# Shaping a nanobody against a Companilactobacillus VOC domain protein

Our target is a VOC domain-containing protein from Companilactobacillus. The site combines a proline-rich loop with a helix and neighbouring strands.

Here is the target: MIKKFELMLYVNDVEKVSKFWQDALNAKELAKSPPPDGSSTVKHSVLDQVNINLFNIDFIKKYSPMVSLEFPSIMLMADDLENLHEQISKYSSEVSDISEQSGMTTFNFADPENNHIAIGKI

And here is our starting nanobody: QVQLQESGGGLVQAGESLRLSCAASGGIDSSYAMGWFRQAPGKEREFVASINWSGDIVYAMDFVKGRFTISRDNSKNTLYLQMNSLKPEDTAVYYCAAFVIYSSPSYVLLETYWGQGTQVTVSS

Predicted structure:
């Protein structure tokens, strides 16, 4: 039985992206680990049993070159989408209007490194 | 399991030198990088330098003054930090670290092992 989900994200500025997840998305920092290249690694809880682990992309290129560096398509489903739109707009430089398509209400936004993430209404 | 023991710390006058050593045991192999961190009172632990088995070195940005040199002796499983021209702001507990990186096409795992630390105190 699968019990936990962890997603590894590879970014240029771990501290800046980590702060964005905490401030805009209410993620909780769980741990910091210092790797041998002087960069940062930060694990976050996004919701119960769902973690986001941020690694520096240059660290991954050097020490784990077999993994894909592409940022995945992510949709987060929320029950308070309108409040999240306002909250995320305080921290993101690119936030779409809320739109509805085929019964699903969504918007998307950019993180500090221009990676795009979608919010969907549950 | 990897065990790390630092030595060579102590009290010195500003301008003097110290050499820190870290003896490693418990199965060091070519997957281990080793490094030094330090923690001054009231501050977070900060990266100083690291070196992998092949001798590739990384220094911290604040290390730009060229006063510290990291090296390792793979035959003795020992890591060194040569600290020259010491200043009062170098006062800290210095920690040896060993880094083990497990990777596959689908994930990466970093494990960091720490020594107990050795105190370096630089008086003016």
């Amino acid at each position: 039985m699968i019990k936990k989900f962890e997603l590894m994200l590879y970014v240029n500025d771990v501290e800046k992206v980590s702060k964005f997840w905490q401030d805009a998305l209410n993620a909780k920092e769980l741990a910091k680990s210092p790797p041998p290249d002087g960069s940062s690694t930060v694990k976050h809880s996004v919701l119960d049993q769902v973690n986001i682990n941020l690694f520096n992309i240059d660290f991954i290129k050097k020490y784990s070159p077999m993994v894909s560096l592409e940022f995945p398509s992510i949709m987060l489903m929320a029950d308070d989408l309108e409040n999240l739109h306002e909250q995320i707009s305080k921290y993101s430089s690119e936030v779409s209007d809320i739109s509805e398509q085929s019964g699903m209400t969504t918007f998307n936004f950019a993180d500090p490194e221009n990676n795009h993430i979608a919010i969907g209404k549950i | 399991q990897v065990q790390l023991q630092e030595s060579g710390g102590g009290l010195v006058q500003a301008g003097e030198s110290l050499r820190l050593s870290c003896a490693a045991s418990g199965g060091i192999d070519s997957s281990y990088a080793m490094g030094w961190f330090r923690q001054a009172p009231g501050k977070e632990r900060e990266f100083v330098a690291s070196i992998n088995w092949s001798g590739d070195i990384v220094y911290a940005m604040d290390f730009v003054k060229g006063r510290f040199t990291i090296s390792r002796d793979n035959s003795k499983n020992t890591l060194y930090l040569q600290m020259n021209s010491l200043k009062p702001e170098d006062t800290a507990v210095y920690y040896c670290a060993a880094f083990v990186i497990y990777s596959s096409p689908s994930y990466v795992l970093l494990e960091t092992y720490w020594g107990q630390g050795t105190q370096v105190t630089v008086s003016s």

All structures are predicted, and every verdict on binding is computed from them rather than measured. Numbering runs sequentially along each chain, without an antibody scheme.

On the target, picture the loop P34 to G38, the helix bearing F59, I60 and Y63, and another loop with S64 and M66. The nanobody's framework, CDR1 and CDR2 meet the first loop, while CDR3 reaches all three regions. We change the binder and compare each mutant with the best so far, our working design.

## S103P/P105M

The predicted interface for S103P/P105M is about as good as the starting one. In CDR3, proline replaces serine against target S64, and methionine replaces proline against target M66. Binder S104 gains a backbone hydrogen bond to target S64, without evident benefit. We keep the starting design.

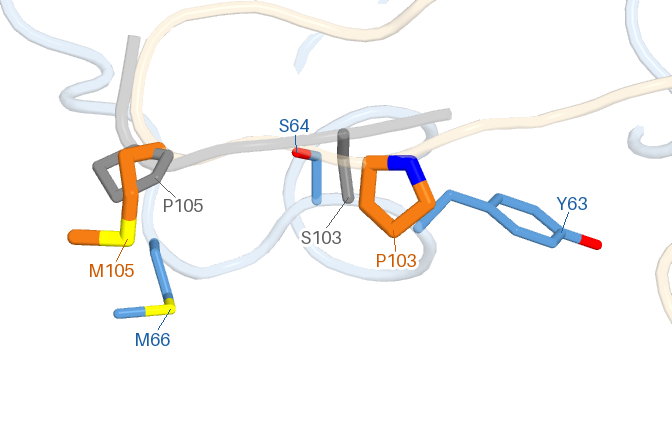
S103P/P105M beside target Y63, S64 and M66, with old side chains gray, new ones orange and target residues blue. Here and below, any dashes link polar atoms that lie close in one sampled model; a bond that most other predictions lack is treated as absent in the text.

## S103A/Y107H/L110Y

Introducing S103A/Y107H/L110Y in CDR3 is expected to lower binding sharply. Binder S103 originally rests on target S64, Y107 only grazes the target, and L110 lies against target P35. The mutant has no reliable placement. Tyrosine may be too bulky at 110, but we cannot isolate its effect.

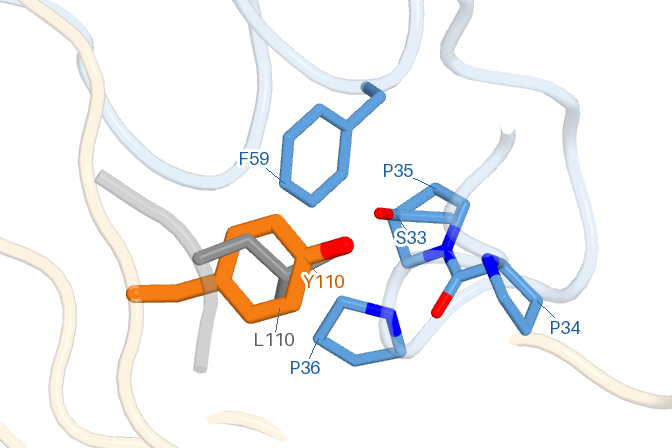
L110Y with target S33, P34, P35, P36 and F59.

## N52D/S54A/F99I

With N52D/S54A/F99I, modelled binding moves upward. In CDR2, N52 has no lasting contact, whereas aspartate forms a salt bridge with target K62 and both packs against and hydrogen-bonds to target Y63. Position 54 stays out of contact. In CDR3, isoleucine at 99 keeps target P36 but releases P35.

Binder D56 also pairs with target K62, and binder W53 meets target Y63. This added grip on the helix may explain the gain, and the mutant becomes our working design.

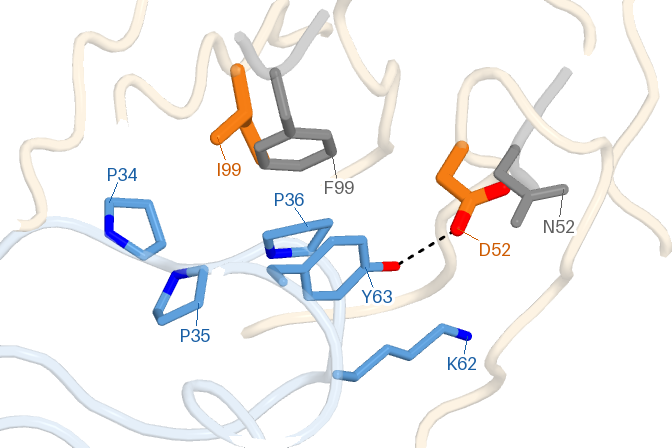
F99I and N52D with target P34, P35, P36, K62 and Y63.

## A33N/S50N/S106Y

Relative to the working design, A33N/S50N/S106Y probably binds far worse. Binder A33 in CDR1 and S50 in CDR2 both touch target P36, with S50 hydrogen-bonding to its backbone; S106 in CDR3 merely brushes target V67. No dependable pose emerges for the mutant. Two polar amides may be poor neighbours for a proline ring.

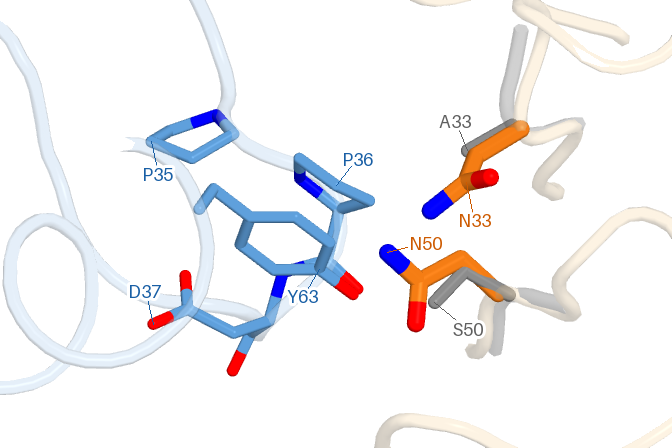
S50N and A33N laid onto the earlier design's pose, with target P35, P36, D37 and Y63.

## D52V/I99V/L110V

For D52V/I99V/L110V, the computed interface is much poorer, and the binder's position becomes uncertain. Valine cannot make binder D52's salt bridge or hydrogen bond. It also shortens I99, which lies on target P36, and L110, which now spans target S33, P35, T41 and F59. Any of these could matter.

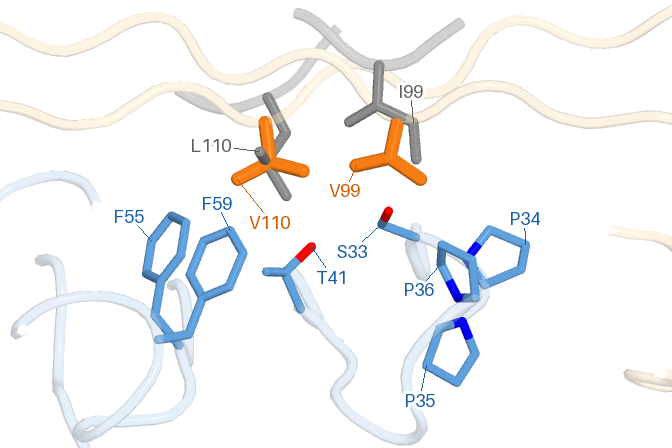
L110V and I99V with target S33, P34, P35, P36, T41, F55 and F59.

## A33F/S50T

Introducing A33F/S50T should raise binding, according to the prediction. Where alanine reaches only target P36, phenylalanine also reaches Y63, and aromatic rings suit both partners. Threonine adds a methyl group while preserving serine's packing and backbone hydrogen bond at target P36. Binder Y59 gains target D37 and G38.

Notice that binder D52 loses its contacts with target K62 and Y63, so these appear dispensable here. We carry both changes forward.

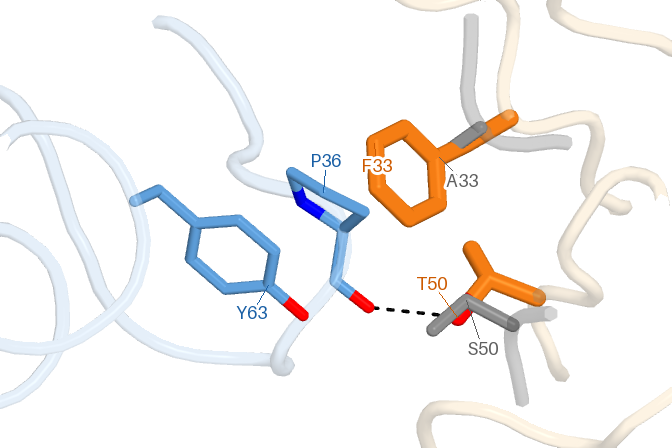
S50T and A33F with target P36 and Y63.

## T50N/S104P

After T50N/S104P, predicted binding moves downward. Asparagine retains threonine's packing and hydrogen bond at target P36, and position 104 in CDR3 hardly touches the target either way. Binder S103 even gains a hydrogen bond to target Y63's backbone. The contacts don't explain the decline, though proline could constrain the loop unfavourably.

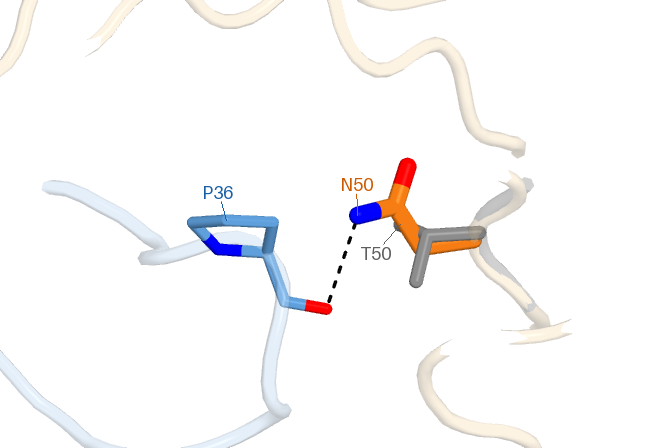
T50N beside target P36.

## V58L/P105A/L110N

V58L/P105A/L110N probably binds much worse than the working design. Leucine at 58 in CDR2 keeps target P36 but loses D37. Alanine at 105 only skims target M66, where proline sits snugly. At 110, leucine's packing on target P35 and F59 gives way to glancing contacts, plausibly because asparagine is too polar for that patch.

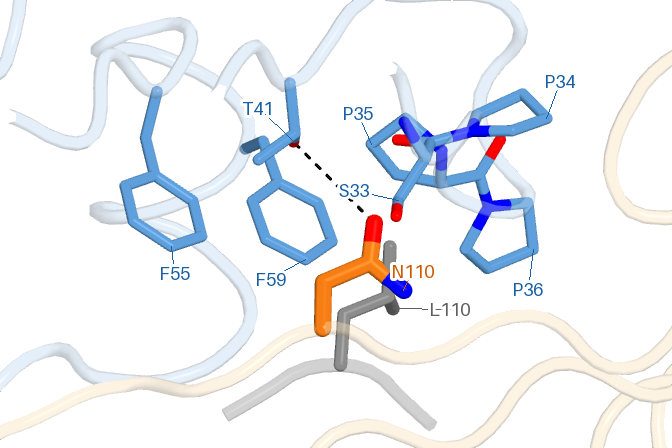
L110N with target S33, P34, P35, P36, T41, F55 and F59.

## F33A/V58I/I99F

The modelled interface for F33A/V58I/I99F falls far short of the working design's. Returning to alanine at 33 gives up target Y63, isoleucine at 58 keeps target D37 but loses P36, and binder Y59 leaves the target loop. Phenylalanine at 99 regains target P35, apparently too little to compensate.

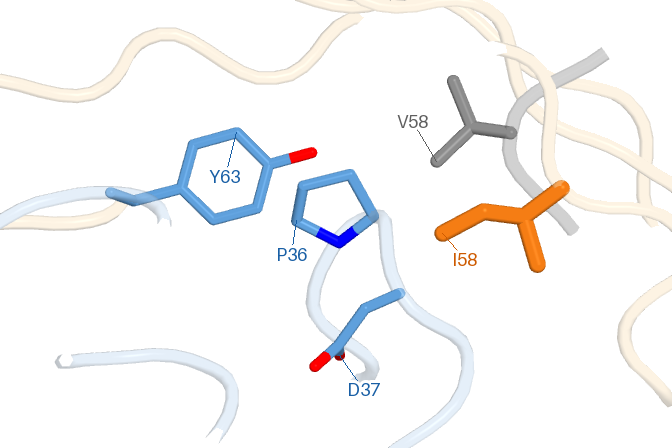
V58I with target P36, D37 and Y63.

## Y102K/S106G/L109S

Introducing Y102K/S106G/L109S is predicted to raise binding. Yet these CDR3 positions scarcely meet the target: 102 has no stable contact before or after, 106 shifts from brushing target V67 to brushing M8, and 109 starts to graze target F55.

Binder S103 trades packing on target S64 for a hydrogen bond, while binder I101 releases target P36. The benefit may be indirect, perhaps through loop shape. This becomes our working design.

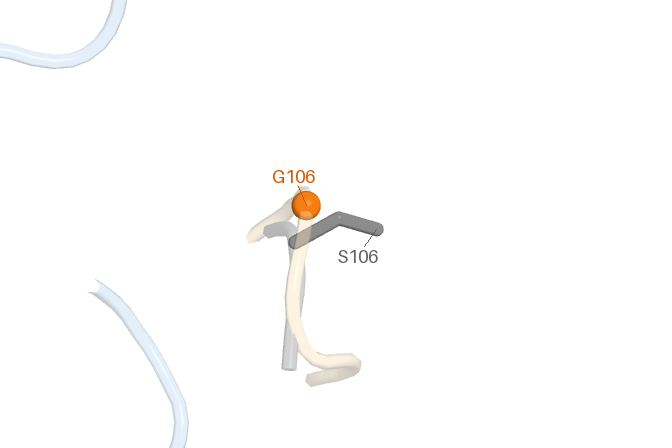
S106G, with no target residue near enough to be drawn.

## T50S/Y59K/I101V

With T50S/Y59K/I101V, computed binding goes down. Serine preserves the contacts with target P36. Lysine at binder 59 keeps target D37 but loses G38, and forms no salt bridge despite its charge. Valine at 101 keeps target F59 but loses Y63, and binder V108 loses target Y10. Thinner packing is a reasonable explanation.

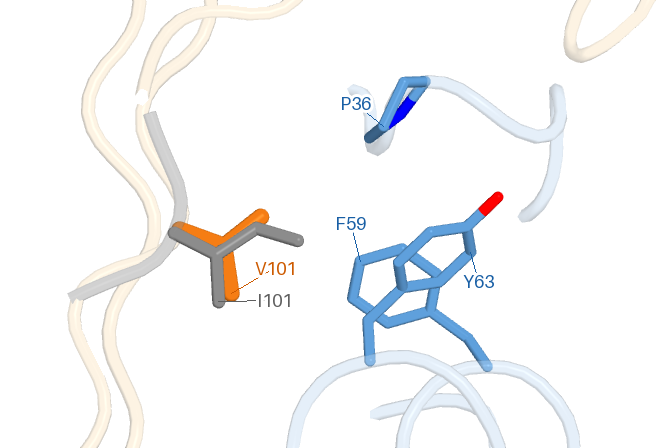
I101V with target P36, F59 and Y63.

## I101Y/S104D/S109R

Against the working design, I101Y/S104D/S109R probably binds far more weakly. Tyrosine keeps isoleucine's partners, target F59 and Y63, adds I60 and S64, and hydrogen-bonds to S64. Position 104 remains peripheral, and arginine at 109 loses a faint contact with target F55. These contacts leave the drop unexplained; touching more of the target guarantees nothing.

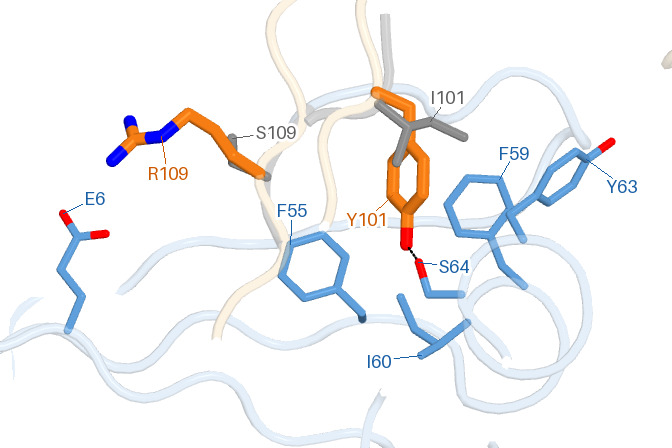
I101Y and S109R with target E6, F55, F59, I60, Y63 and S64.

## F33M/Y59F/T112D

The predicted interface for F33M/Y59F/T112D is considerably worse. Methionine keeps target P36 and Y63 and adds target F59. Binder 59 still covers target D37 and G38 without its hydroxyl. In CDR3, 112 shifts from grazing target P34 to grazing S33, which binder L110 releases. Flexible methionine may substitute poorly for a ring, but the contacts offer no clear cause.

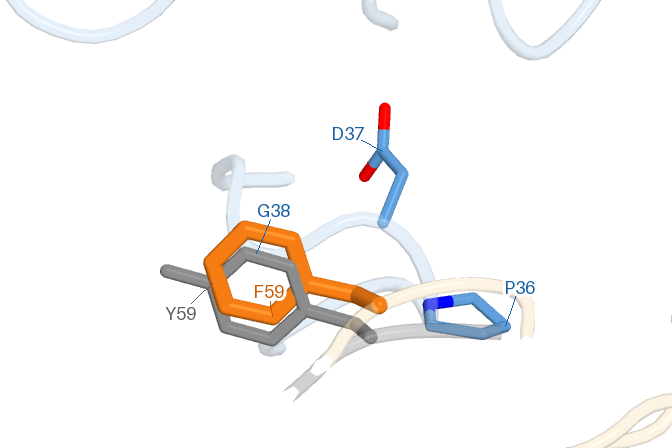
Y59F with target P36, D37 and G38.

## F33L/S104L/L110H

Introducing F33L/S104L/L110H is expected to cut binding steeply, and the mutant finds no trustworthy pose. We remove the ring touching target P36 and Y63, enlarge peripheral 104, and put polar histidine where leucine lies against target P35 and F59. Disturbing two well-packed positions together may be too much.

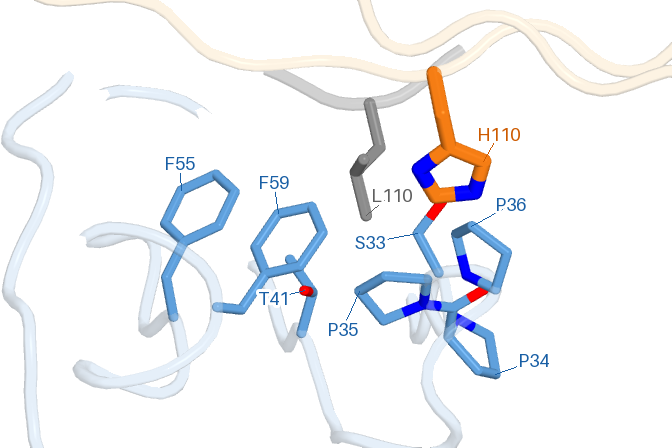
L110H with target S33, P34, P35, P36, T41, F55 and F59.

## F33Y/T50I/T112F

After F33Y/T50I/T112F, modelled binding moves far downward. Tyrosine keeps target P36 and Y63. Isoleucine still touches target P36 but lacks the hydroxyl to hydrogen-bond to its backbone. Phenylalanine at 112 turns a light touch into packing on target S33 and P34, while binder L110 and W114 lose those respective partners, suggesting that it displaces them.

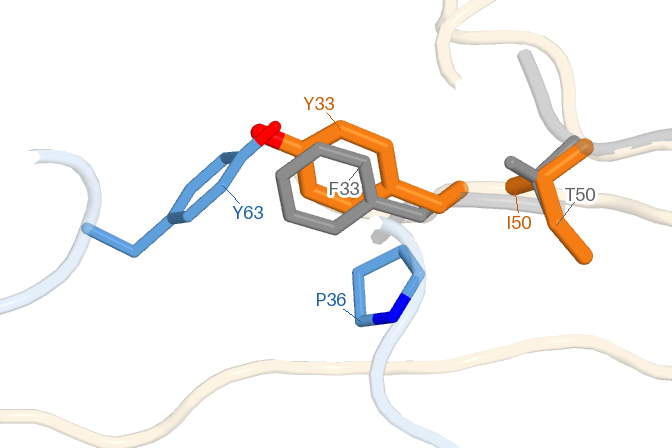
F33Y and T50I with target P36 and Y63.

## T50F/V58W

Relative to the working design, T50F/V58W probably binds far worse. Phenylalanine touches target P36 without the hydrogen bond, and tryptophan keeps only target D37. Binder Y59 leaves the loop, and binder V108 loses target I60. Binder D52, W53 and D56 regain contacts with target Y63 or K62, but two large rings seem to crowd the loop's seat.

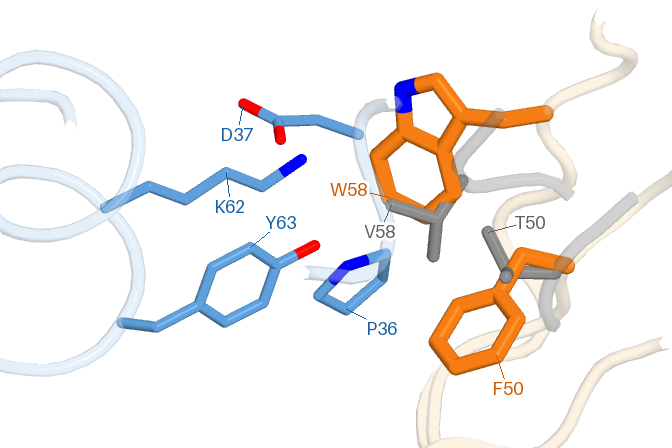
V58W and T50F, with the old binder laid onto the new pose, beside target P36, D37, K62 and Y63.

## What this target wants

Our best design carries A33F/S50T/N52D/S54A/F99I/Y102K/S106G/L109S. Its predicted binding is far better than the start's, with moderate confidence in the interface.

Here is its sequence: QVQLQESGGGLVQAGESLRLSCAASGGIDSSYFMGWFRQAPGKEREFVATIDWAGDIVYAMDFVKGRFTISRDNSKNTLYLQMNSLKPEDTAVYYCAAIVIKSSPGYVSLETYWGQGTQVTVSS

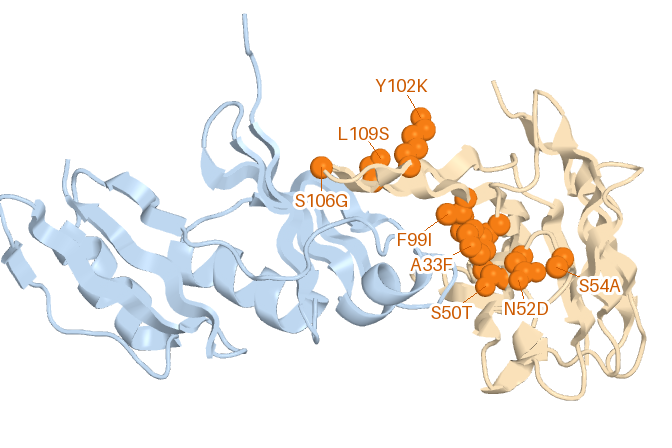
The final complex, with the target pale blue, the binder pale orange and side chains differing from the start as orange spheres.

Because changes always arrive together, preferences at single positions are inferences. The predictions favor a close-fitting cradle for target P36: phenylalanine at binder 33, which also reaches target Y63, a small hydroxyl-bearing residue at 50, and aliphatic V58 and I99. Binder F37, F47, Y59 and W114 enclose that target loop.

In CDR3, they favor hydrophobic side chains of moderate size: binder I101 on target F59 and Y63, V108 around target F55 and I60, and L110 between target P35 and F59. Binder S103 supplies a hydrogen bond to target S64, and binder P105 rests on target M66.

They argue against enlarging binder 50 or 58, and against replacing L110, since every mutant that does so fares worse. Above all, they favor preserving the fit around the target's prolines over collecting extra contacts elsewhere.